# Reading an antibody interface on glutathione S-transferase GstB

A loop lysine, offering both a positive tip and a long hydrocarbon stem, marks this site on glutathione S-transferase GstB from Pseudomonadota. The binder was an antibody Fv. The structures and outcomes described here were computed, so they are plausible predictions that no measurement has verified.

Target sequence: MLKIIGRVTSGNVMKPLWLAEEIGLEYEQIDLGGSFGGNDDPLYRAKNPMGLVPTIDDDGFILWESNTITRYLAAKHAPGTLCPADPQTRAMAETWMDWKLTAINPVMFPIFWGLVRTKPEDRDQGAIDAAIERGITLWGILDKHLANRDYIAGDALTIGDIPLGPQAFRWFELVKDRPAMPNLEAWYARLRARPAYKKICMNPLV

Starting design: VH: QITLKESGPTLVKPTQTLTLTCTFSGFSLDESGEEVSWIRQPPGKALEWLASISLNGSKSYNPSLKSRLTVTKDTSKNQVVLTMTNMDPVDTATYYCARLQYYILDYWGQGTLVTVSS VL: DIQMTQSPSSLSTSVGDRVTITCRASQDILIFVAWYQQKPGKAPKLLIYDASFLQSGVASRFSGSGSGTDFTFTISSLQPEDVATYFCQQDLPYPFTFGQGTKLEIK

This is the structural model for those sequences.
């Protein structure tokens, strides 16, 4: 039985949860992190030395890093579909997985933390606004990429989409006053129409 | 438990500015996913979405009316205010406010009829 | 803007009958249609969202189906309290647009 350890409200935990739901993979979700605590428990740190979420336990195989978990589960359970068989298609998908970590996360963190986790009287609105401006530039790059694609790596959902789905929900929920990005908006609408995305990713931000 | 109620003038003259207030309870615009929308319905005609306002004060407007509309909020009073400039008799309608949650208009106010006539 | 076209514009039928109303979108809106009931002098009430999901507290005789451009709303067995105008709305959002409505009456 696959165990996915981490609170369901974590954007990074949503990656393996969403993938598992998309392919009908049976799993046990275990609460940890955030208000649940447990990050500093020595038994948990033995599994995940960073004390962060998610961590998976796949019949004794312990793995952490949510993009790595996403690749592992896709390769094991959805080869040729969510995990593209063609090396060039897979490399393109993984480019956007890495881009999410290096480009999108640094922009989305000040927006999310500032608007969701920081009281209105304590907010640095200048930092939030600057992050939104950078976000418009970066999400615009993805918008252009999607001009002739239904999904990031082509006509079907792949590991390329999974890390960006939770961040897209945050973007569209938190930044309502934004330039038109018709291809990105169409992609997001395709995600919102998926039962697994609705169940896992479209929940109140806390 | 969730309620919304529109208040404001029921009669305005052409060229005047309409100001309507939506007072709501049972939810807060400080919560993620919560928005308040304004929708109007001319007598015997289809509903028309006007504007929405969200958690961080972000706003969306119907493009055909955007130059005439302003929506604002006061979260401490659980109020949203719609302002519509340069009113014309064709703007005679029942004006509703409604909760928008993840693109779904699930709770509506009772509406207020606004008549625009000289 | 996405145009929503309903059919029929009015319908008169008997208690216990099955009622079907259709809505066509001017472009692909996936599943993003909602259905509302509006009784005379009252605000709209949400019945169905995302084409087929029943809103909490809504009677199970109401249902919806469809995807893409063609959507159907059904009352399985008409009741006297169902006299109202029904309309669809697309929420592939901004601007949200509504069908013109179907007036439902009992013979």
């Amino acid at each position: 039985m696959l165990k996915i350890i981490g609170r369901v409200t974590s954007g990074n935990v949503m990656k393996p949860l969403w993938l598992a739901e998309e392919i009908g993979l049976e799993y046990e979700q275990i609460d940890l992190g955030g208000s649940f605590g447990g990050n500093d428990d020595p038994l948990y740190r033995a599994k995940n030395p960073m004390g962060l979420v998610p961590t998976i336990d796949d019949d004794g195989f312990i793995l952490w890093e949510s993009n790595t978990i996403t690749r592992y589960l896709a390769a094991k359970h959805a080869p040729g579909t969510l995990c593209p068989a063609d090396p060039q298609t897979r490399a393109m998908a993984e480019t956007w997985m890495d881009w999410k970590l290096t480009a999108i996360n640094p922009v989305m963190f000040p927006i999310f933390w500032g608007l969701v986790r920081t009281k209105p009287e304590d907010r640095d609105q200048g930092a939030i606004d600057a992050a939104i401006e950078r976000g418009i530039t970066l999400w615009g790059i993805l918008d252009k990429h999607l001009a002739n694609r239904d999904y990031i790596a082509g006509d079907a959902l792949t590991i390329g989409d999974i890390p960006l789905g939770p961040q897209a929900f945050r973007w569209f929920e938190l930044v309502k006053d934004r330039p038109a990005m018709p291809n990105l908006e169409a992609w997001y609408a395709r995600l919102r129409a998926r039962p697994a995305y609705k169940k896992i990713c479209m929940n109140p931000l806390v | 438990q969730i309620t919304l109620k529109e208040s404001g003038p029921t009669l305005v003259k052409p060229t005047q500015t309409l100001t309507l207030t939506c007072t709501f309870s049972g939810f807060s615009l400080d919560e993620s996913g919560e928005e308040v929308s304004w929708i109007r319905q001319p007598p015997g005609k289809a509903l028309e979405w006007l504007a929405s306002i969200s958690l961080n004060g972000s706003k969306s407007y119907n493009p055909s009316l955007k130059s005439r509309l302003t929506v604002t909020k006061d979260t401490s009073k659980n109020q949203v205010v719609l302002t519509m400039t340069n009113m014309d008799p064709v703007d005679t309608a029942t004006y509703y406010c409604a909760r928008l949650q993840y693109y779904i208009l699930d709770y509506w106010g009772q509406g207020t009829l606004v008549t625009v006539s000289s | 803007d996405i145009q929503m076209t309903q059919s029929p514009s009015s319908l008169s039928t008997s208690v216990g009958d099955r009622v079907t109303i259709t809505c066509r979108a001017s472009q692909d809106i996936l599943i993003f249609v909602a259905w509302y009931q509006q009784k005379p002098g009252k605000a709209p009430k949400l019945l169905i969202y995302d084409a087929s999901f029943l809103q909490s507290g809504v009677a199970s005789r109401f249902s919806g189906s469809g995807s893409g451009t063609d959507f159907t709303f059904t009352i399985s067995s008409l009741q006297p309290e169902d006299v109202a105008t029904y309309f669809c709305q697309q929420d592939l959002p901004y601007p949200f647009t509504f069908g013109q409505g179907t007036k439902l009456e009992i013979k």

Numbering runs sequentially along each chain. Binder residues carry VH or VL, and all others belong to GstB.

That lysine, Lys176, formed a salt bridge with VH Glu35 and lay against VH Ser54 and VH Ser58. VL covered the helix around Ala189 and Ala193, while VL Asp50 paired with Lys198. Each step modified the current lead, the best design so far, and was judged against it.

## The helical face and its surroundings

Step 1 made VL Ile31Pro + VL Phe32Ile in CDR-L1. The isoleucine had touched Ala193, and the phenylalanine Ala189, Arg192 and Ala193. The variant underperformed badly in silico and could not be placed reliably on GstB. Proline may have distorted the loop, or the helix may have needed the aromatic cover.

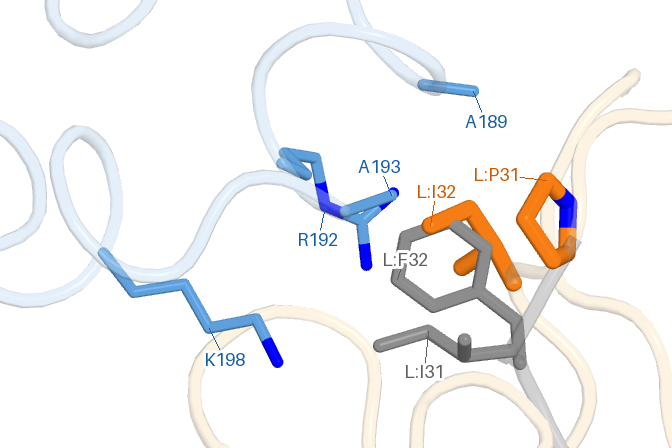
VL Ile31Pro + VL Phe32Ile near Ala189, Arg192 and Ala193, with old side chains gray, new ones orange and target residues blue. Dashes in these pictures mark polar contacts in a single prediction; the description keeps to bonds found in a majority of the models.

Step 2 combined VH Tyr103Trp + VL Phe32Glu. The CDR-H3 tyrosine had leaned on Arg192, part of the patch under the phenylalanine. The calculation strongly disfavored the pair and left its binding geometry uncertain. A charge over the alanines could have been costly, as could the larger ring.

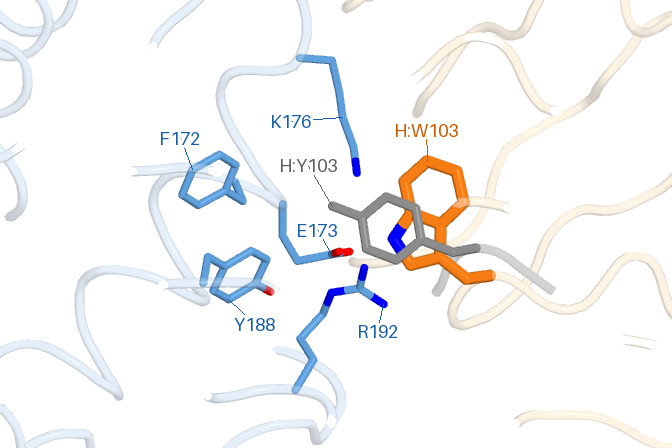
VH Tyr103Trp, overlaid on the earlier pose, near Tyr188 and Arg192.

Step 3 was VH Ser32Ile, at a CDR-H1 serine resting against Leu205. It was predicted to impair binding, and no dependable arrangement emerged. Despite the hydrophobic neighbor, this position may have lacked room for a branched side chain.

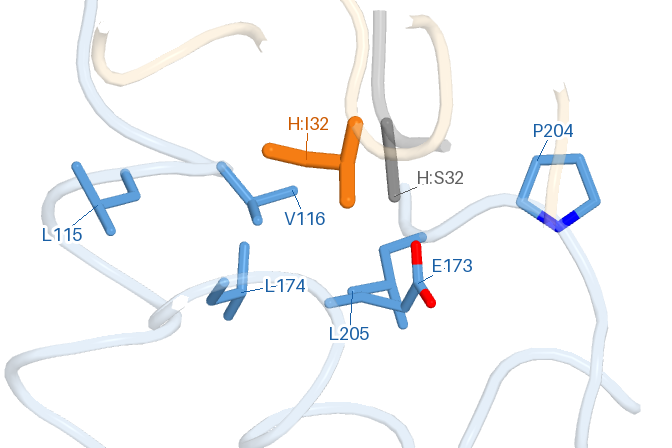
VH Ser32Ile near Pro204 and Leu205.

Step 4 introduced VH Tyr102Arg + VL Leu30Val. The CDR-H3 tyrosine had contacted Phe169 and Glu173, while the CDR-L1 leucine spanned Ala189, Arg190 and Ala193. The pair was heavily disfavored by the calculation, with no trustworthy placement. Arginine may have suited Phe169 poorly, or valine may have fallen short of the helix.

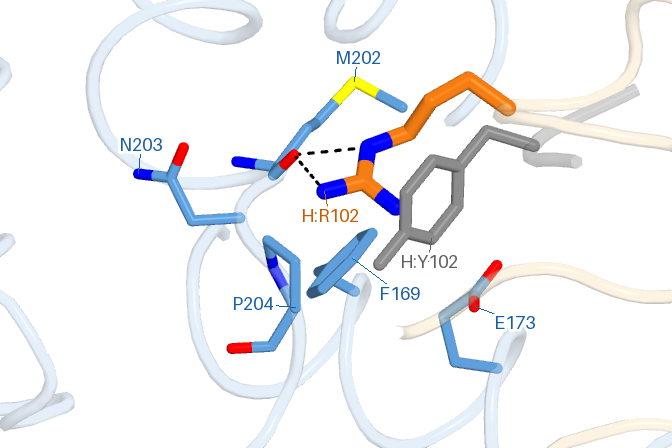
VH Tyr102Arg near Phe169 and Glu173.

## CDR-H2 and the lysine loop

Step 5 changed CDR-H2 with VH Leu55His + VH Ser58Arg. The leucine had grazed Leu115, and the serine had sat against Lys176. Binding was predicted to be severely impaired. The complex was too uncertain to read, although repulsion between arginine and Lys176 was a plausible cause.

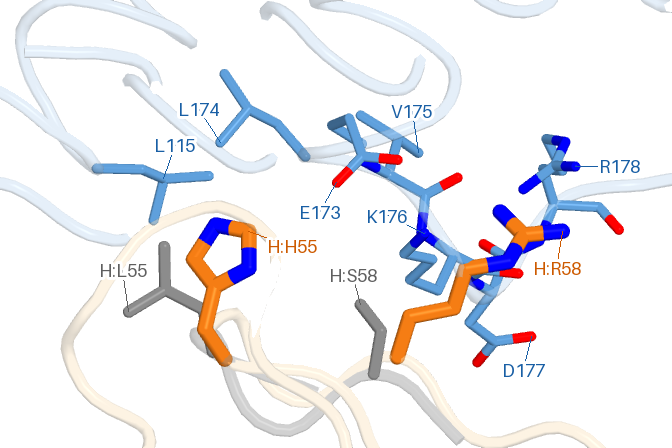
VH Leu55His + VH Ser58Arg, overlaid on the earlier pose, near Leu115 and Lys176.

Step 6 tried VH Ser58Trp + VL Ile31Leu, replacing residues that met Lys176 and Ala193, respectively. In silico it underperformed by a wide margin, without a settled binding mode. Tryptophan might have crowded the lysine loop, but the reshaped VL side chain could also have contributed.

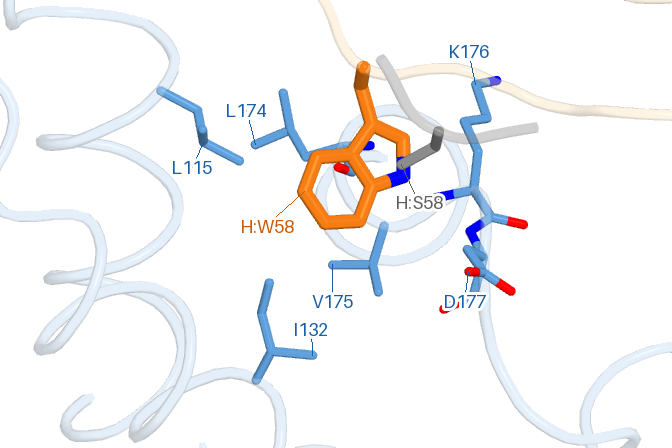
VH Ser58Trp near Leu174, Val175 and Lys176.

Step 7 paired VH Lys59Trp + VL Leu30Trp. The CDR-H2 lysine had made no lasting target contact, whereas the leucine lay along Ala189, Arg190 and Ala193. The calculation sharply disfavored the variant and could not position it with confidence. Excess bulk against the helix was one possible reason.

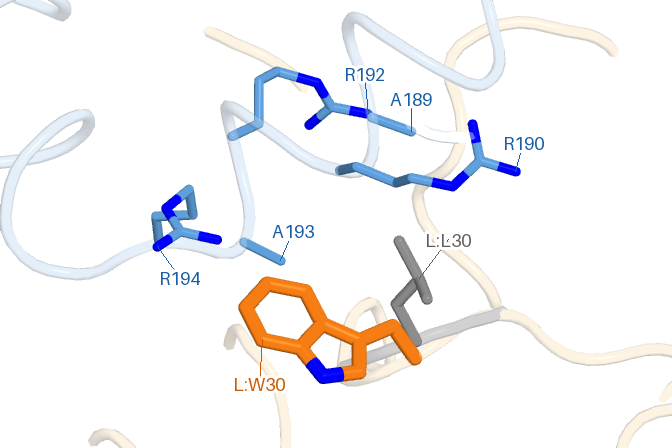
VL Leu30Trp, overlaid on the earlier pose, near Ala189, Arg190 and Ala193.

Step 8, still on the starting design, made VH Leu55Trp where leucine had only brushed Leu115. The variant far outperformed the start in silico and became the current lead. Tryptophan settled against Val116 and Leu174, suggesting that its broad ring covered a hydrophobic patch the leucine had missed. VH Glu35 also came close to the like-charged Glu173.

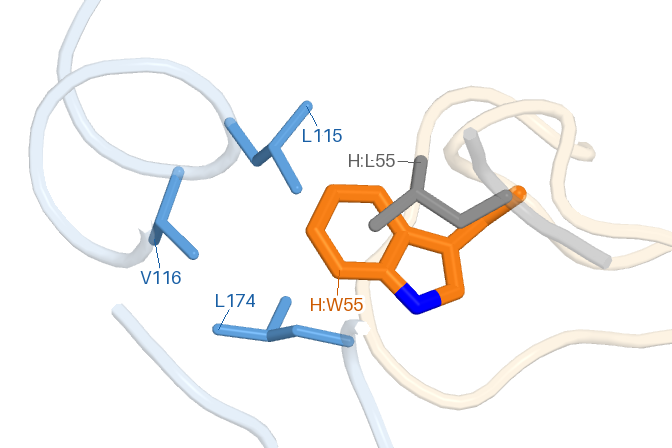
VH Leu55Trp near Leu115, Val116 and Leu174.

Step 9, VH Glu35Gln, neutralized the CDR-H1 acid that paired with Lys176 and lay near Glu173. The swap was predicted to impair binding greatly. Glutamine only skimmed both residues, and the backbone of VL Leu92 lost a hydrogen bond to Arg192. Since glutamine is nearly the size of glutamate, the salt bridge was probably worth more than relief from the nearby repulsion.

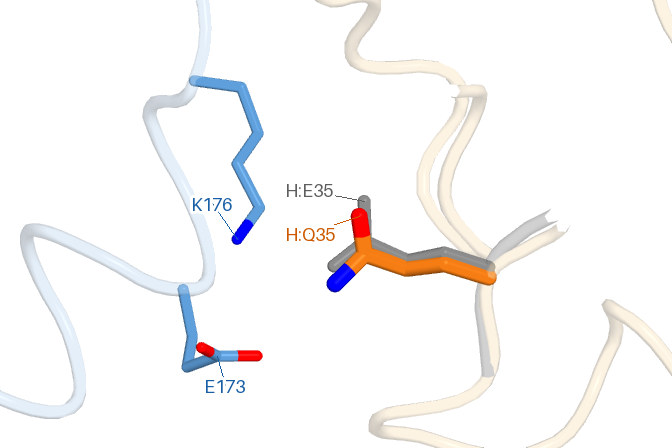
VH Glu35Gln near Glu173 and Lys176.

Step 10 made VH Lys59His + VL Pro93Tyr. In the current lead, the lysine made glancing contact with Lys176, as the CDR-L3 proline did with Arg192. The pair underperformed markedly in silico. Neither replacement held a target contact, VH Trp55 lost Val116, and the VL Leu92 hydrogen bond disappeared. One or both of the old residues may have helped position their loops.

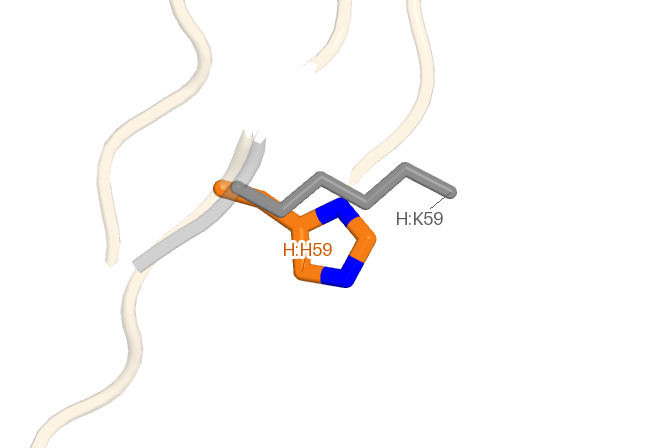
VH Lys59His, with no target residue close enough to draw.

## Hydrophobic patches and Lys198

Step 11 brought together VH Tyr102Leu + VL Phe53Asp. The tyrosine had rested on Phe169 and Glu173, while the CDR-L2 phenylalanine had no regular partner. The calculation favored this variant, and both swaps joined VH Trp55 in the current lead. Leucine kept the Phe169 contact without Glu173, and aspartate formed a salt bridge with Lys198. Either the compact nonpolar contact or the added charge pair could have explained the gain.

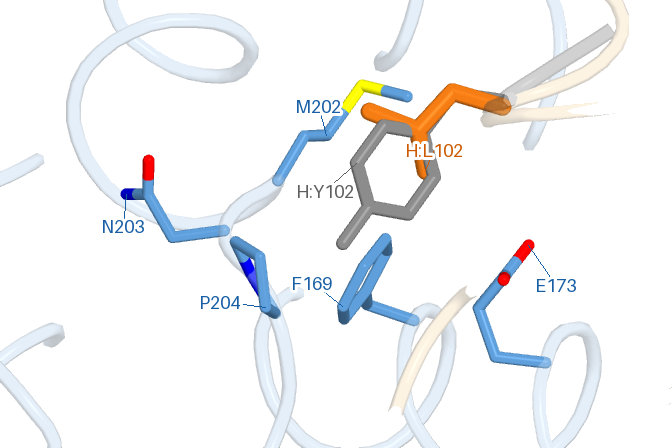
VH Tyr102Leu near Phe169 and Glu173.

Step 12 tested VH Trp55Val + VH Asn56Met in CDR-H2. Tryptophan now covered Leu115, Val116 and Leu174, and asparagine hydrogen-bonded to the Leu174 backbone. The variant underperformed in silico. Valine did not hold onto the patch, while methionine met Leu115 and Leu174 without the hydrogen bond. The new packing apparently failed to repay those losses.

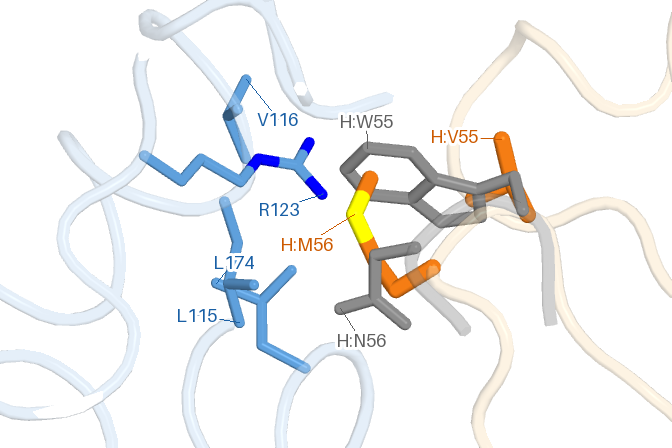
VH Trp55Val + VH Asn56Met near Leu115, Val116 and Leu174.

## CDR-L3 and the helix

Step 13 made VH Glu31Thr + VL Leu92Val. The CDR-H1 glutamate had no persistent contact, and the leucine bonded to Arg192 through its own backbone. Predicted binding was essentially unchanged, so the current lead stayed. Threonine remained unengaged, and valine just grazed Ala189 and Arg192, suggesting that the backbone bond was not decisive.

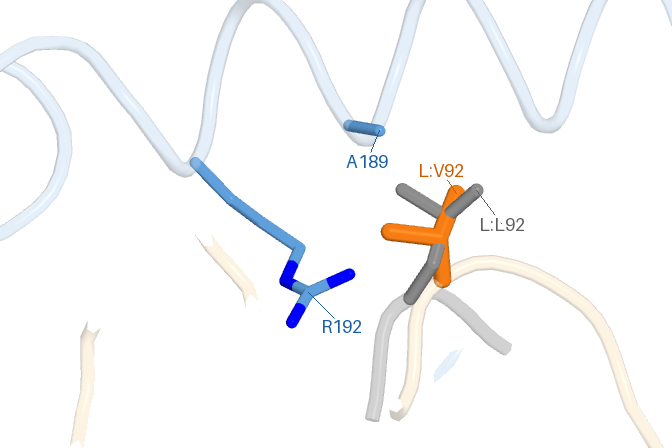
VL Leu92Val near Ala189 and Arg192.

Step 14 applied VL Leu92Tyr + VL Tyr94Asp, replacing the same Arg192-bonded leucine and a tyrosine with no stable target contact. The pair was predicted to improve binding and was carried forward. The new tyrosine lay over Ala186 and Ala189, aspartate lightly touched Arg178, and VL Asp91 gained a salt bridge with Arg192. Small alanines probably left a flat bed for the ring, although neither swap was tested alone.

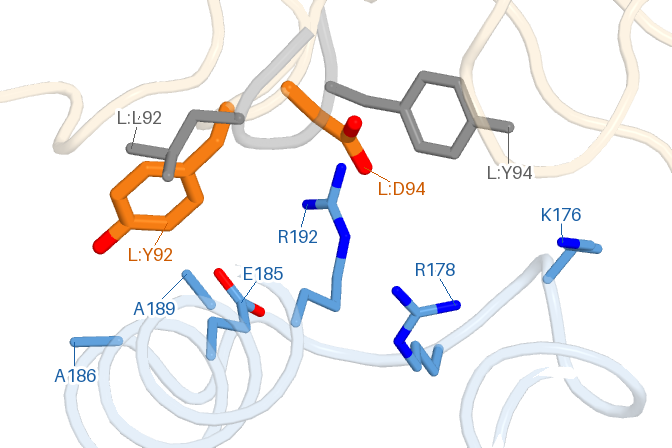
VL Leu92Tyr + VL Tyr94Asp near Arg178, Ala186, Ala189 and Arg192.

Step 15 combined VH Ser32Gln + VL Tyr92Arg. The serine now hydrogen-bonded to the Leu205 backbone, and the tyrosine covered Ala186 and Ala189. This combination was strongly disfavored by the calculation. Glutamine kept the bond and pressed against Pro204 and Leu205, and VL Leu30 picked up Ala193, but arginine retained only Ala189. The contacts alone hardly explained so large a drop, though trading a ring for a positive charge near Arg192 may have contributed.

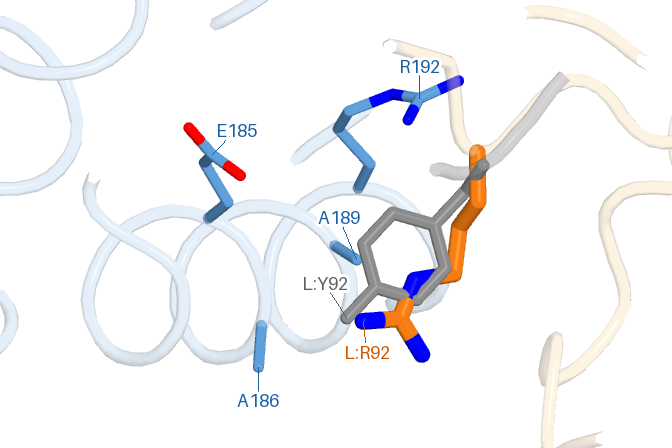
VL Tyr92Arg near Ala186, Ala189 and Arg192.

## The backbone of the lysine loop

Step 16 was VH Ser58Gln, at a serine that touched Lys176 and hydrogen-bonded to the Leu174 backbone. It performed on a par with the current lead in silico and was not kept. Glutamine contacted both residues and bonded to the Lys176 backbone instead, apparently an even trade.

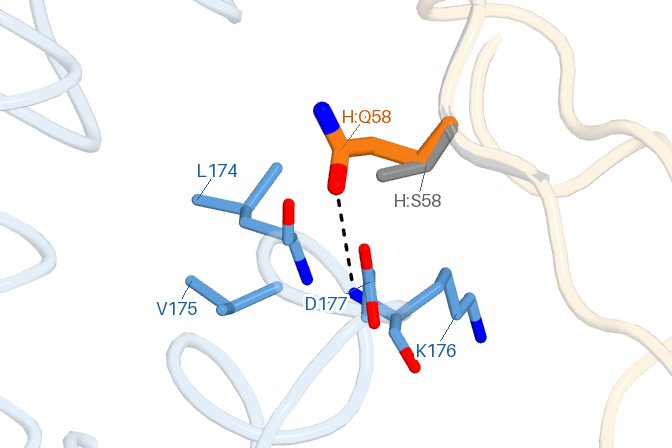
VH Ser58Gln near Leu174 and Lys176.

## The interface as a whole

The best design came from step 14 and far outperformed the start in silico. It carried VH Leu55Trp + VH Tyr102Leu + VL Phe53Asp + VL Leu92Tyr + VL Tyr94Asp, and its interface was predicted with confidence.

Final design: VH: QITLKESGPTLVKPTQTLTLTCTFSGFSLDESGEEVSWIRQPPGKALEWLASISWNGSKSYNPSLKSRLTVTKDTSKNQVVLTMTNMDPVDTATYYCARLQLYILDYWGQGTLVTVSS VL: DIQMTQSPSSLSTSVGDRVTITCRASQDILIFVAWYQQKPGKAPKLLIYDASDLQSGVASRFSGSGSGTDFTFTISSLQPEDVATYFCQQDYPDPFTFGQGTKLEIK

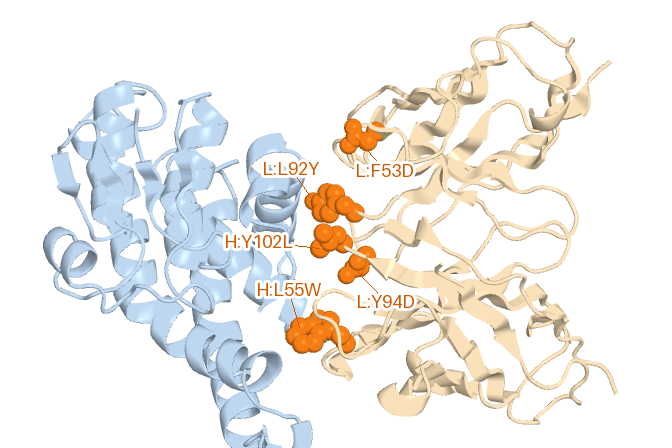
The final complex, with GstB pale blue, the binder pale orange and side chains that differ from the start as orange spheres.

The predictions favored acids facing GstB's basic residues: VH Glu35 at Lys176, VL Asp50 and VL Asp53 at Lys198, and VL Asp91 at Arg192. They also favored a large aromatic at VH 55, over Val116 and Leu174. Single swaps gave the clearest support to VH Glu35 and VH Trp55.

Elsewhere, the preferred model set VH Leu102 against Phe169 and covered the helix with aliphatic VL Leu30 and VL Ile31 and aromatic VL Phe32, VL Tyr92 and VH Tyr103. Small polar side chains at VH 32, VH 56 and VH 58 bonded to the target backbone, with glutamine tolerated at VH 58.

The calculations argued against neutralizing VH Glu35 or placing isoleucine at VH 32. Less certainly, because the swaps came in pairs, they disfavored shrinking VH 55, removing the VL 32 ring, resizing VL 30, putting tryptophan at VH 58, and introducing arginine at VH 58, VH 102 or VL 92.